Substitutions in a minibinder against an oomycete DUF866 protein

The binder covers a patch of strands and loops on a DUF866 domain-containing protein from Oomycota. The strands present hydrophobic side chains and an arginine, while a neighbouring loop is rich in acidic residues.

Target sequence: MVLFVLYVKADLENVEKLEAPAFHQWCLDVKESNGDETRTGVFVSDEEALDVAGGRGEVHFLLKWPGANKQSQLTVVRDVKKLTRAVTESDSGEWVPFVGFECRGLEPYAWHPEGGYRVTSAGGTAVFDDVDLSDDWADYDGEAEQSVGVYQVEHKFV

Starting binder, 94 residues: QKLSIEERREIRKKLLELAAETLEKAGVEEKAKEFRVLAALAEKGKLKIIRKVVKDLTEEQREILRKALEEIRKKTKMNFVKTKVDNLLAIVSA

Folding the sequences together gives this model.
């Protein structure tokens, strides 16, 4: 098993917290660890748990590459010894370890944010659900009378 | 292809309902009922329960279900649908 950590960087406007809610559907491009196969746009979630053959716990995605004898596997890991966390106000413009993926036989190499994220405005006065981070996102916090936004989202795997 | 959280939930539900309809047409009514119950539930780990239900199917019944799922996979242009169909195919083919 190899751990890949998705780091996210974003410019925040009046955002207290940007997070992926429980059971988020992660859209990833994955590649075969020791081969040339790729699969783009797979959606993985810790909502969808499977038992592995041989009884070694749960995984959240299984894939058998063409010509392979064994299934490759991926597990979503949110609580990686306090290494992964929500993006907070002070993190604007900085790399944040956002979520981990434990993999065998495959490696994530791209993340397509899509929708489903949660943004809490500065001061906690508004919560926006199902936020789409594929492009710059902005909305309005009526109670605070100010705009809220998440811009220039970048990612990397470490 | 942007899908809302609710649209994603509905797609997953409809796939289980299709599995139920497929088994019902094949005369496997009790297992079809189990899939319909699972389609209605918002429970974590449904794939584990689905695997248990599929394990009781004959190879012929699993093949009928596999073919229905593969037709959906061929027709859809949505990567989300392809991934969720592949999850079910992995269970049916195990």
């Amino acid at each position: 098993m190899v751990l890949f950590v998705l780091y996210v960087k974003a410019d925040l406007e009046n955002v207290e917290k940007l997070e992926a809610p429980a059971f988020h559907q992660w859209c990833l491009d994955v590649k075969e660890s020791n081969g040339d196969e790729t699969r783009t746009g797979v959606f993985v979630s810790d909502e969808e748990a499977l038992d592995v053959a041989g009884g070694r716990g749960e995984v959240h995605f299984l894939l058998k590459w063409p010509g392979a004898n064994k299934q490759s596997q991926l597990t979503v890991v949110r609580d990686v010894k306090k290494l992964t966390r929500a993006v907070t106000e002070s993190d604007s413009g900085e790399w944040v370890p956002f979520v981990g993926f434990e993999c065998r036989g495959l490696e994530p190499y791209a993340w397509h944010p899509e929708g489903g994220y949660r943004v809490t405005s500065a001061g906690g006065t508004a919560v926006f659900d199902d936020v789409d981070l594929s492009d710059d996102w902005a909305d309005y916090d009526g109670e605070a009378e100010q705009s809220v936004g998440v811009y220039q989202v970048e990612h990397k795997f470490v | 292809q942007k899908l809302s959280i609710e649209e994603r939930r509905e797609i997953r539900k409809k796939l289980l309902e299709l599995a139920a309809e497929t088994l019902e047409k094949a005369g496997v009514e009790e297992k079809a009922k189990e899939f319909r119950v699972l389609a209605a539930l918002a429970e974590k780990g449904k794939l584990k329960i689905i695997r248990k239900v599929v394990k009781d199917l004959t190879e012929e019944q699993r093949e009928i279900l596999r073919k229905a799922l593969e037709e959906i996979r061929k027709k859809t242009k949505m990567n989300f649908v392809k991934t969720k169909v592949d999850n079910l195919l992995a269970i049916v083919s195990a």

All structures and binding outcomes here are predicted, not measured. Each candidate is made from the best design so far, called the reference, and compared with it. Substitutions are always in the binder.

1. What do Gly45→Asn and Asn87→Thr do to affinity? Loop residue Gly45 grazes target Glu47 and Ala49, while Asn87 in helix 5 grazes target Glu48 and Phe61. No discernible effect is predicted, and the starting design remains the reference. Asn45 forms a backbone-to-backbone hydrogen bond with target Glu47, and Thr87 has no lasting contact. The changes may each matter little, or they may cancel.

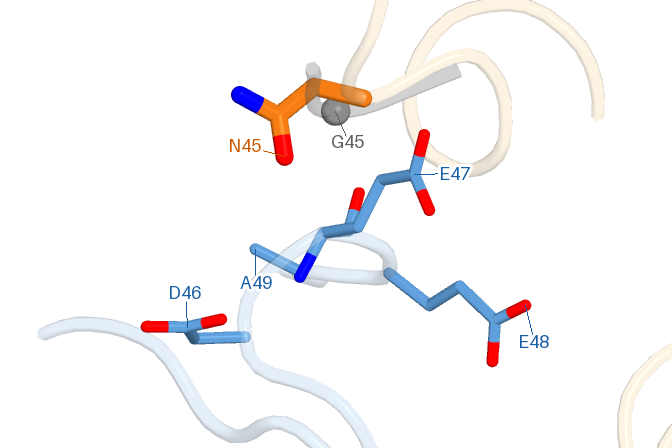
Gly45→Asn beside target Asp46, Glu47, Glu48 and Ala49, with the old residue gray, the new orange and the target's residues blue. Here and below, any dashes link polar atoms that lie close in one sampled model; the discussion ignores those that don't recur across predictions.

2. Does Arg12→Tyr improve, impair or maintain binding? Arg12, in helix 1, forms salt bridges with target Glu47 and Glu48. The substitution is predicted to impair binding and is set aside. Tyr12 only brushes target Glu48, which suggests that the acidic loop needs a positive partner here.

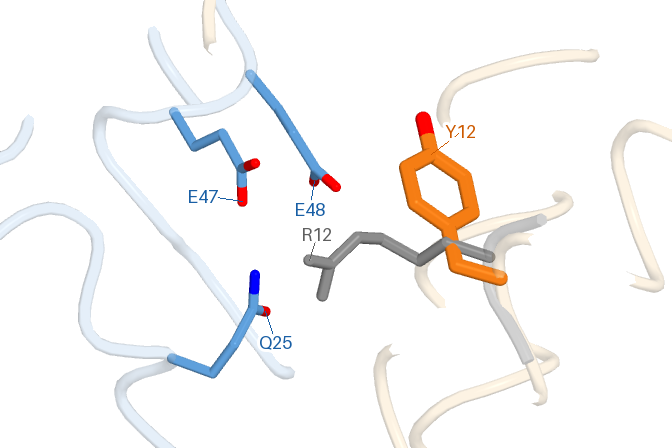
Arg12→Tyr with target Gln25, Glu47 and Glu48.

3. Is Phe80→Tyr worth making? Phe80, in helix 5, rests against target Gln25 and Phe43. Probably, yes: a large gain in binding is predicted, and this candidate becomes the reference. Tyr80 still meets target Phe43 and now both touches and hydrogen-bonds to target Glu48. Elsewhere, binder Arg8 pairs with that glutamate, and binder Ala90 engages target Gln71. The hydroxyl plausibly adds a polar contact while the ring preserves aromatic packing.

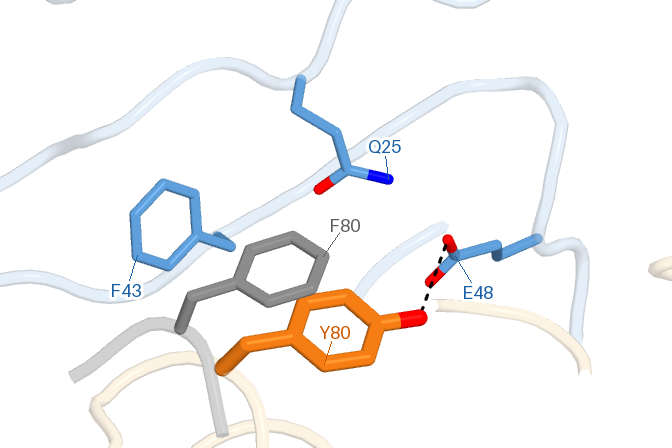
Phe80→Tyr with target Gln25, Phe43 and Glu48.

4. After Ile49→Gly and Arg51→Asn, how well does the binder bind? Loop residue Ile49 lightly touches target Asp51. Arg51, in helix 3, lies against target Asp51 and Val52 and hydrogen-bonds to the target's Asp51 backbone and Gln71. Predicted binding is much better than before, so both substitutions are carried forward. Gly49 hydrogen-bonds through its backbone to target Asp51, while Asn51 keeps the bond to that residue's backbone and touches target Ala53. Smaller residues may fit this loop more comfortably, but neither can be credited alone.

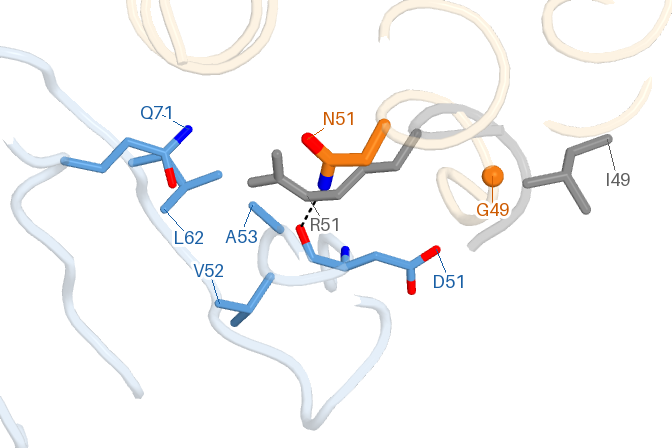
Ile49→Gly and Arg51→Asn with target Asp51, Val52, Ala53, Leu62 and Gln71.

5. Does Arg9→Lys leave affinity intact? Arg9, in helix 1, makes a salt bridge with target Glu47. Yes, predicted affinity is about the same, and the reference stands. Lys9 finds no steady partner, and binder Arg12 also loses its bridge to target Glu47, so these particular pairings appear dispensable.

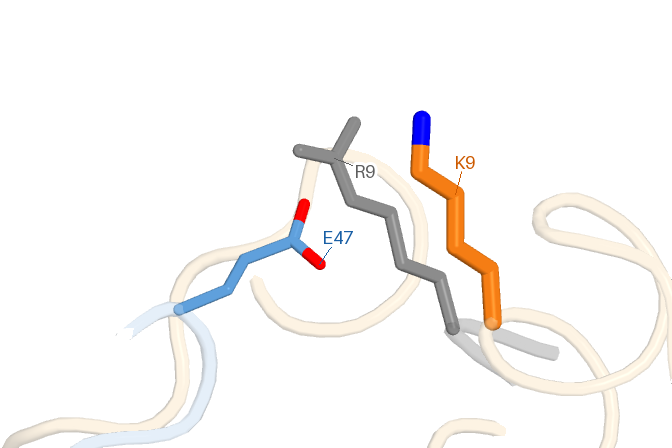
Arg9→Lys with target Glu47.

6. Are Ile5→Lys and Asn87→Phe together enhancing, neutral or detrimental? Ile5, in helix 1, skims target Glu47. In this reference, Asn87 sits against target Leu50 and Phe61 and hydrogen-bonds to the backbone of target Leu62. The pair is predicted to be strongly detrimental and is not kept. Lys5 has no stable contact, Phe87 leans on target Glu48, Ala49 and Leu50, and binder Asn51 loses its bond to the target backbone. A bulky ring unable to replace asparagine's hydrogen bond is a plausible cause, though its effect is not isolated.

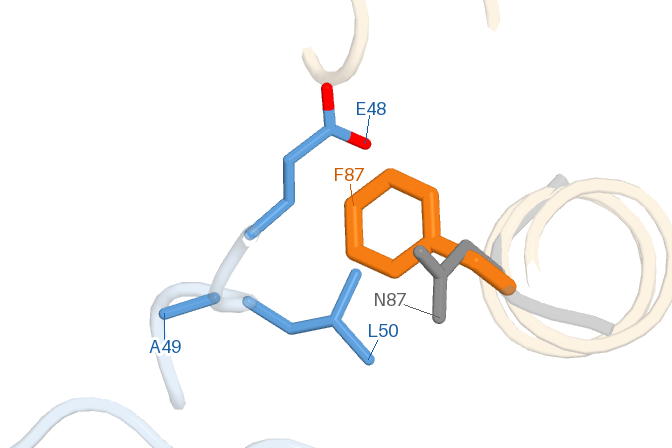
Asn87→Phe with target Glu48, Ala49 and Leu50, the old binder overlaid on the new pose.

7. What effect does Arg12→Lys have on affinity? Arg12 bridges to target Glu47 and Glu48 and also lies against the latter. Predicted affinity increases, making this the new reference. Lys12 pairs with target Glu48 alone, while binder Arg8 switches from that residue to target Glu47. Binder Arg9 loses its salt bridge and Gly49 its hydrogen bond. Unlike tyrosine, lysine keeps the charge, and it may let helix 1 divide the glutamates more favorably among its side chains.

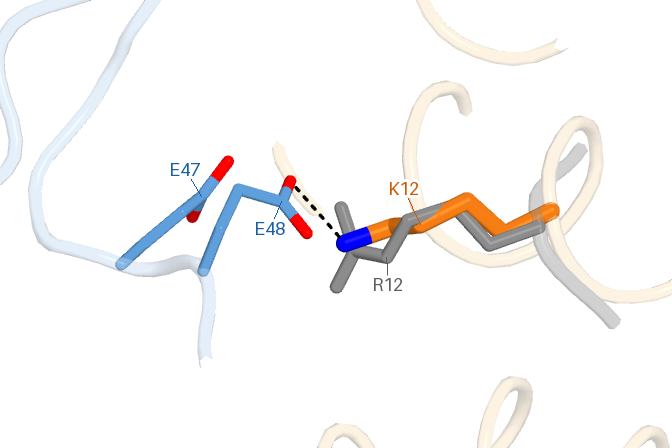
Arg12→Lys with target Glu47 and Glu48.

8. Is Arg8→Lys likely to improve, impair or maintain binding? Arg8, in helix 1, rests on target Gln25 and forms a salt bridge with target Glu47. It is expected to impair binding severely, so arginine stays. Lys8 keeps the glutamine contact but loses the bridge, and renewed hydrogen bonds from binder Gly49 and Tyr80 do not compensate. Arginine's reach or its broad guanidinium group seems to matter beyond charge alone.

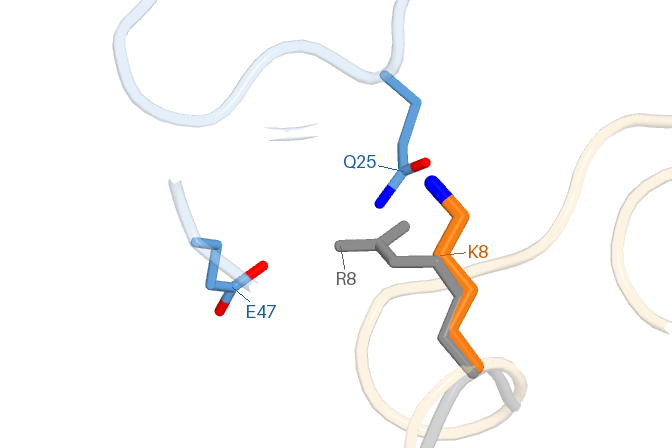
Arg8→Lys with target Gln25 and Glu47.

9. Would Ala90→Tyr be worthwhile? Ala90, in helix 5, nestles against target Leu62 and Leu63, and its backbone hydrogen-bonds to target Gln71. Probably not: binding is predicted to fall sharply, and the reference is unchanged. Tyr90 keeps only target Leu62, and the binder shifts. Some new contacts form, but binder Arg8 and Lys48 lose their salt bridges and Asn51 its hydrogen bond. The ring is probably too large for this close approach.

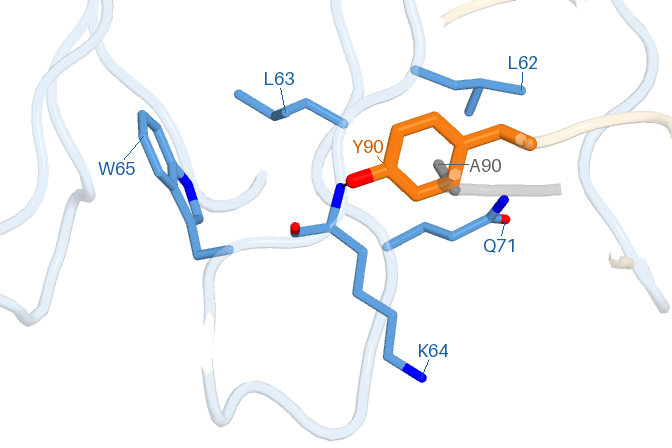
Ala90→Tyr with target Leu62, Leu63, Lys64, Trp65 and Gln71.

10. How well does the binder bind after Arg73→Phe? Arg73, in helix 4, holds its positive charge near that of target Arg39. It is predicted to bind about as well as before, so the reference stays. Phe73 lies against the target arginine. Removing the like charge brings no evident benefit, suggesting that any repulsion is mild.

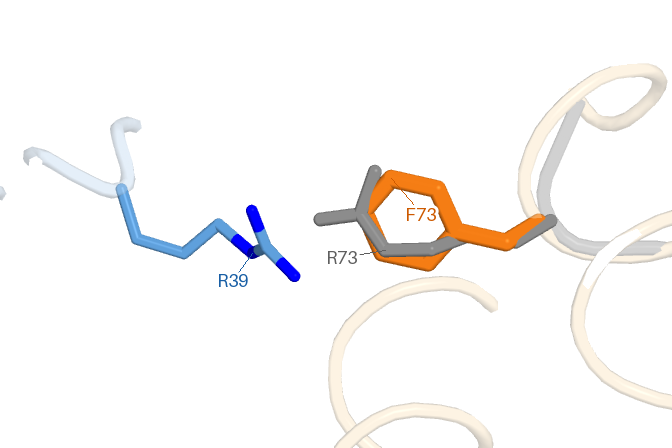
Arg73→Phe with target Arg39.

11. Is affinity preserved with Ile91→Arg? Ile91, in helix 5, contacts target Leu62. No, computed affinity drops steeply, and isoleucine is retained. Arg91 touches target Leu50 as well as Leu62, so lost contacts do not explain the drop. Placing a charge among leucines may be costly.

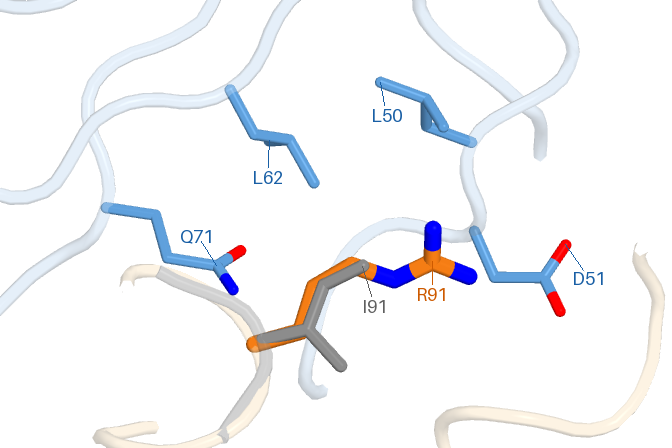
Ile91→Arg with target Leu50, Asp51, Leu62 and Gln71.

12. Should Gly49→Pro with Ile91→Leu be classed as enhancing, neutral or detrimental? Gly49 now only grazes target Asp51, and Ile91 meets target Leu62. The prediction is strongly detrimental, and neither is adopted. Pro49 presses on target Asp51 and Leu91 still meets target Leu62, but binder Asn51 loses its hydrogen bond and packing with the aspartate. Proline may restrict the loop and displace Asn51, although leucine's different shape could also contribute.

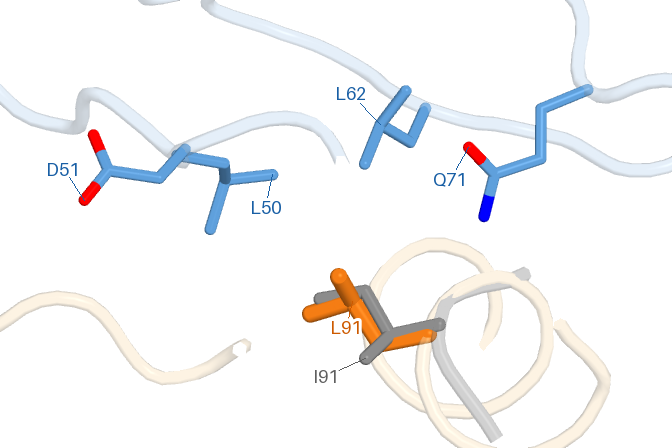
Ile91→Leu with target Leu50, Asp51, Leu62 and Gln71.

13. How does Asp86→Ala affect affinity? Asp86, in helix 5, forms a salt bridge with target Arg39 and touches target Leu63. Predicted affinity decreases greatly, and the reference holds. This candidate cannot be placed reliably on the target, so its contacts are unknown. The aspartate's charge pair may help anchor the helix.

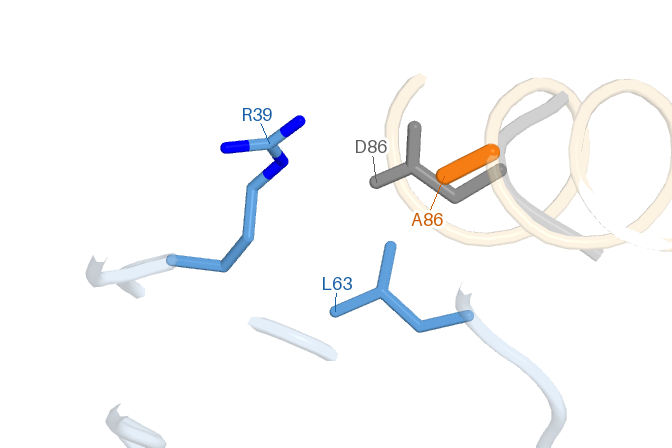
Asp86→Ala with target Arg39 and Leu63, the candidate overlaid on the reference's pose.

14. Will Arg8→Gly improve, impair or maintain binding? Arg8 contacts target Gln25 and pairs with target Glu47. Impaired binding is predicted, and the candidate is dropped. Gly8 makes no persistent contact, while binder Arg9 and Lys12 take up salt bridges to target Glu47. That partial compensation may be why glycine costs less than lysine does here.

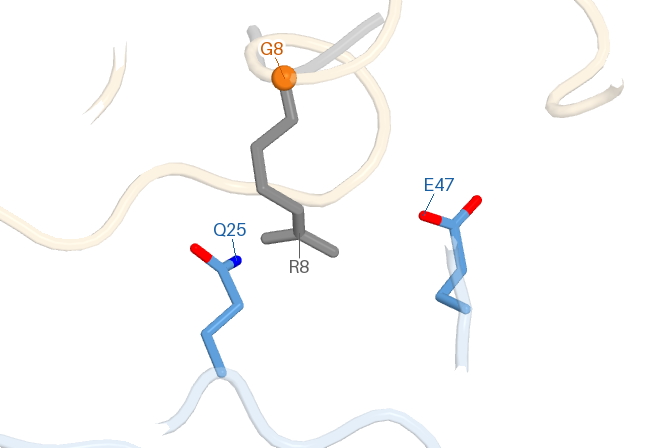
Arg8→Gly with target Gln25 and Glu47.

15. Is there anything to gain from Gln1→Ser? Gln1, in the binder's opening loop, hydrogen-bonds through its backbone to target Glu114. Not for binding: no real change is expected, and the reference is kept. Ser1 only brushes that glutamate, so the terminal hydrogen bond seems to contribute little.

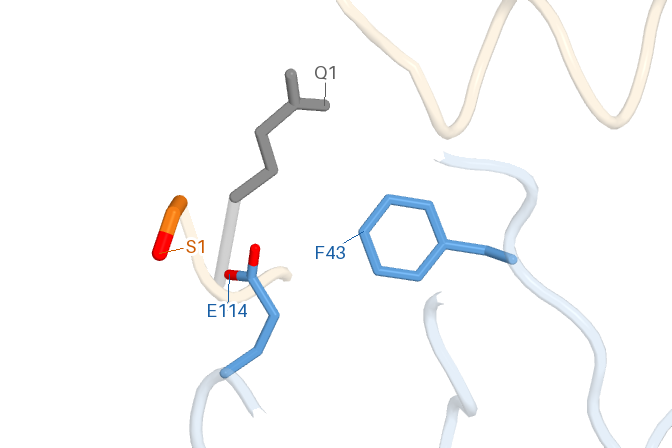
Gln1→Ser with target Phe43 and Glu114.

16. With Gln1→Leu and Ala90→Asp, how well does the binder bind? Their backbones hydrogen-bond to target Glu114 and Gln71 respectively in the reference, where Ala90 also fits against target Leu62 and Leu63. It is predicted to bind far less well, so neither substitution is kept. No dependable bound arrangement emerges. A charge beside the leucines is the likelier cause, given that position 1 tolerates serine, but the substitutions are not tested separately.

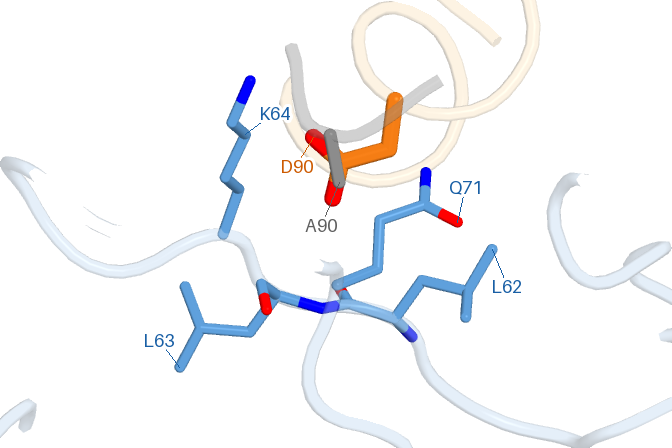
Ala90→Asp with target Leu62, Leu63, Lys64 and Gln71.

The best design overall is candidate 7, which carries Arg12→Lys, Ile49→Gly, Arg51→Asn and Phe80→Tyr. It is predicted to bind far better than the starting design, and its interface is modelled with confidence.

Its sequence: QKLSIEERREIKKKLLELAAETLEKAGVEEKAKEFRVLAALAEKGKLKGINKVVKDLTEEQREILRKALEEIRKKTKMNYVKTKVDNLLAIVSA

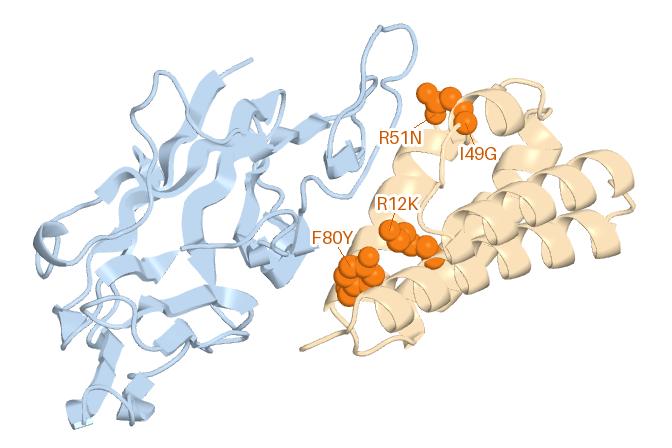
The whole final complex, with the target pale blue, the binder pale orange and side chains that differ from the start as orange spheres.

The predictions favor a binder that lays helix 5 closely along the target's strands. Binder Asn79, Tyr80 and Thr83 cover target Phe43, and Asp86 supplies an acidic partner for target Arg39. Tyrosine is preferred to phenylalanine at 80, although its added hydrogen bond does not persist in the final model. Beside target Leu62, the favored residues are a small alanine at 90 and a hydrophobic isoleucine at 91, with Asn87 bonding to the target backbone.

At the acidic loop, the predictions favor binder Arg8 facing target Glu47, and binder Lys12 and Lys84 facing target Glu48. They also favor binder Gly49 and Asn51 together beside target Asp51. Binder positions 1, 9 and 73 tolerate the single substitutions tried. The changes to avoid are replacing Arg8, removing the charge at 12 or 86, adding bulk at 90 and putting arginine at 91. Phe87, Pro49, Leu91 and Asp90 in the binder are also suspect, though each appears only alongside another substitution.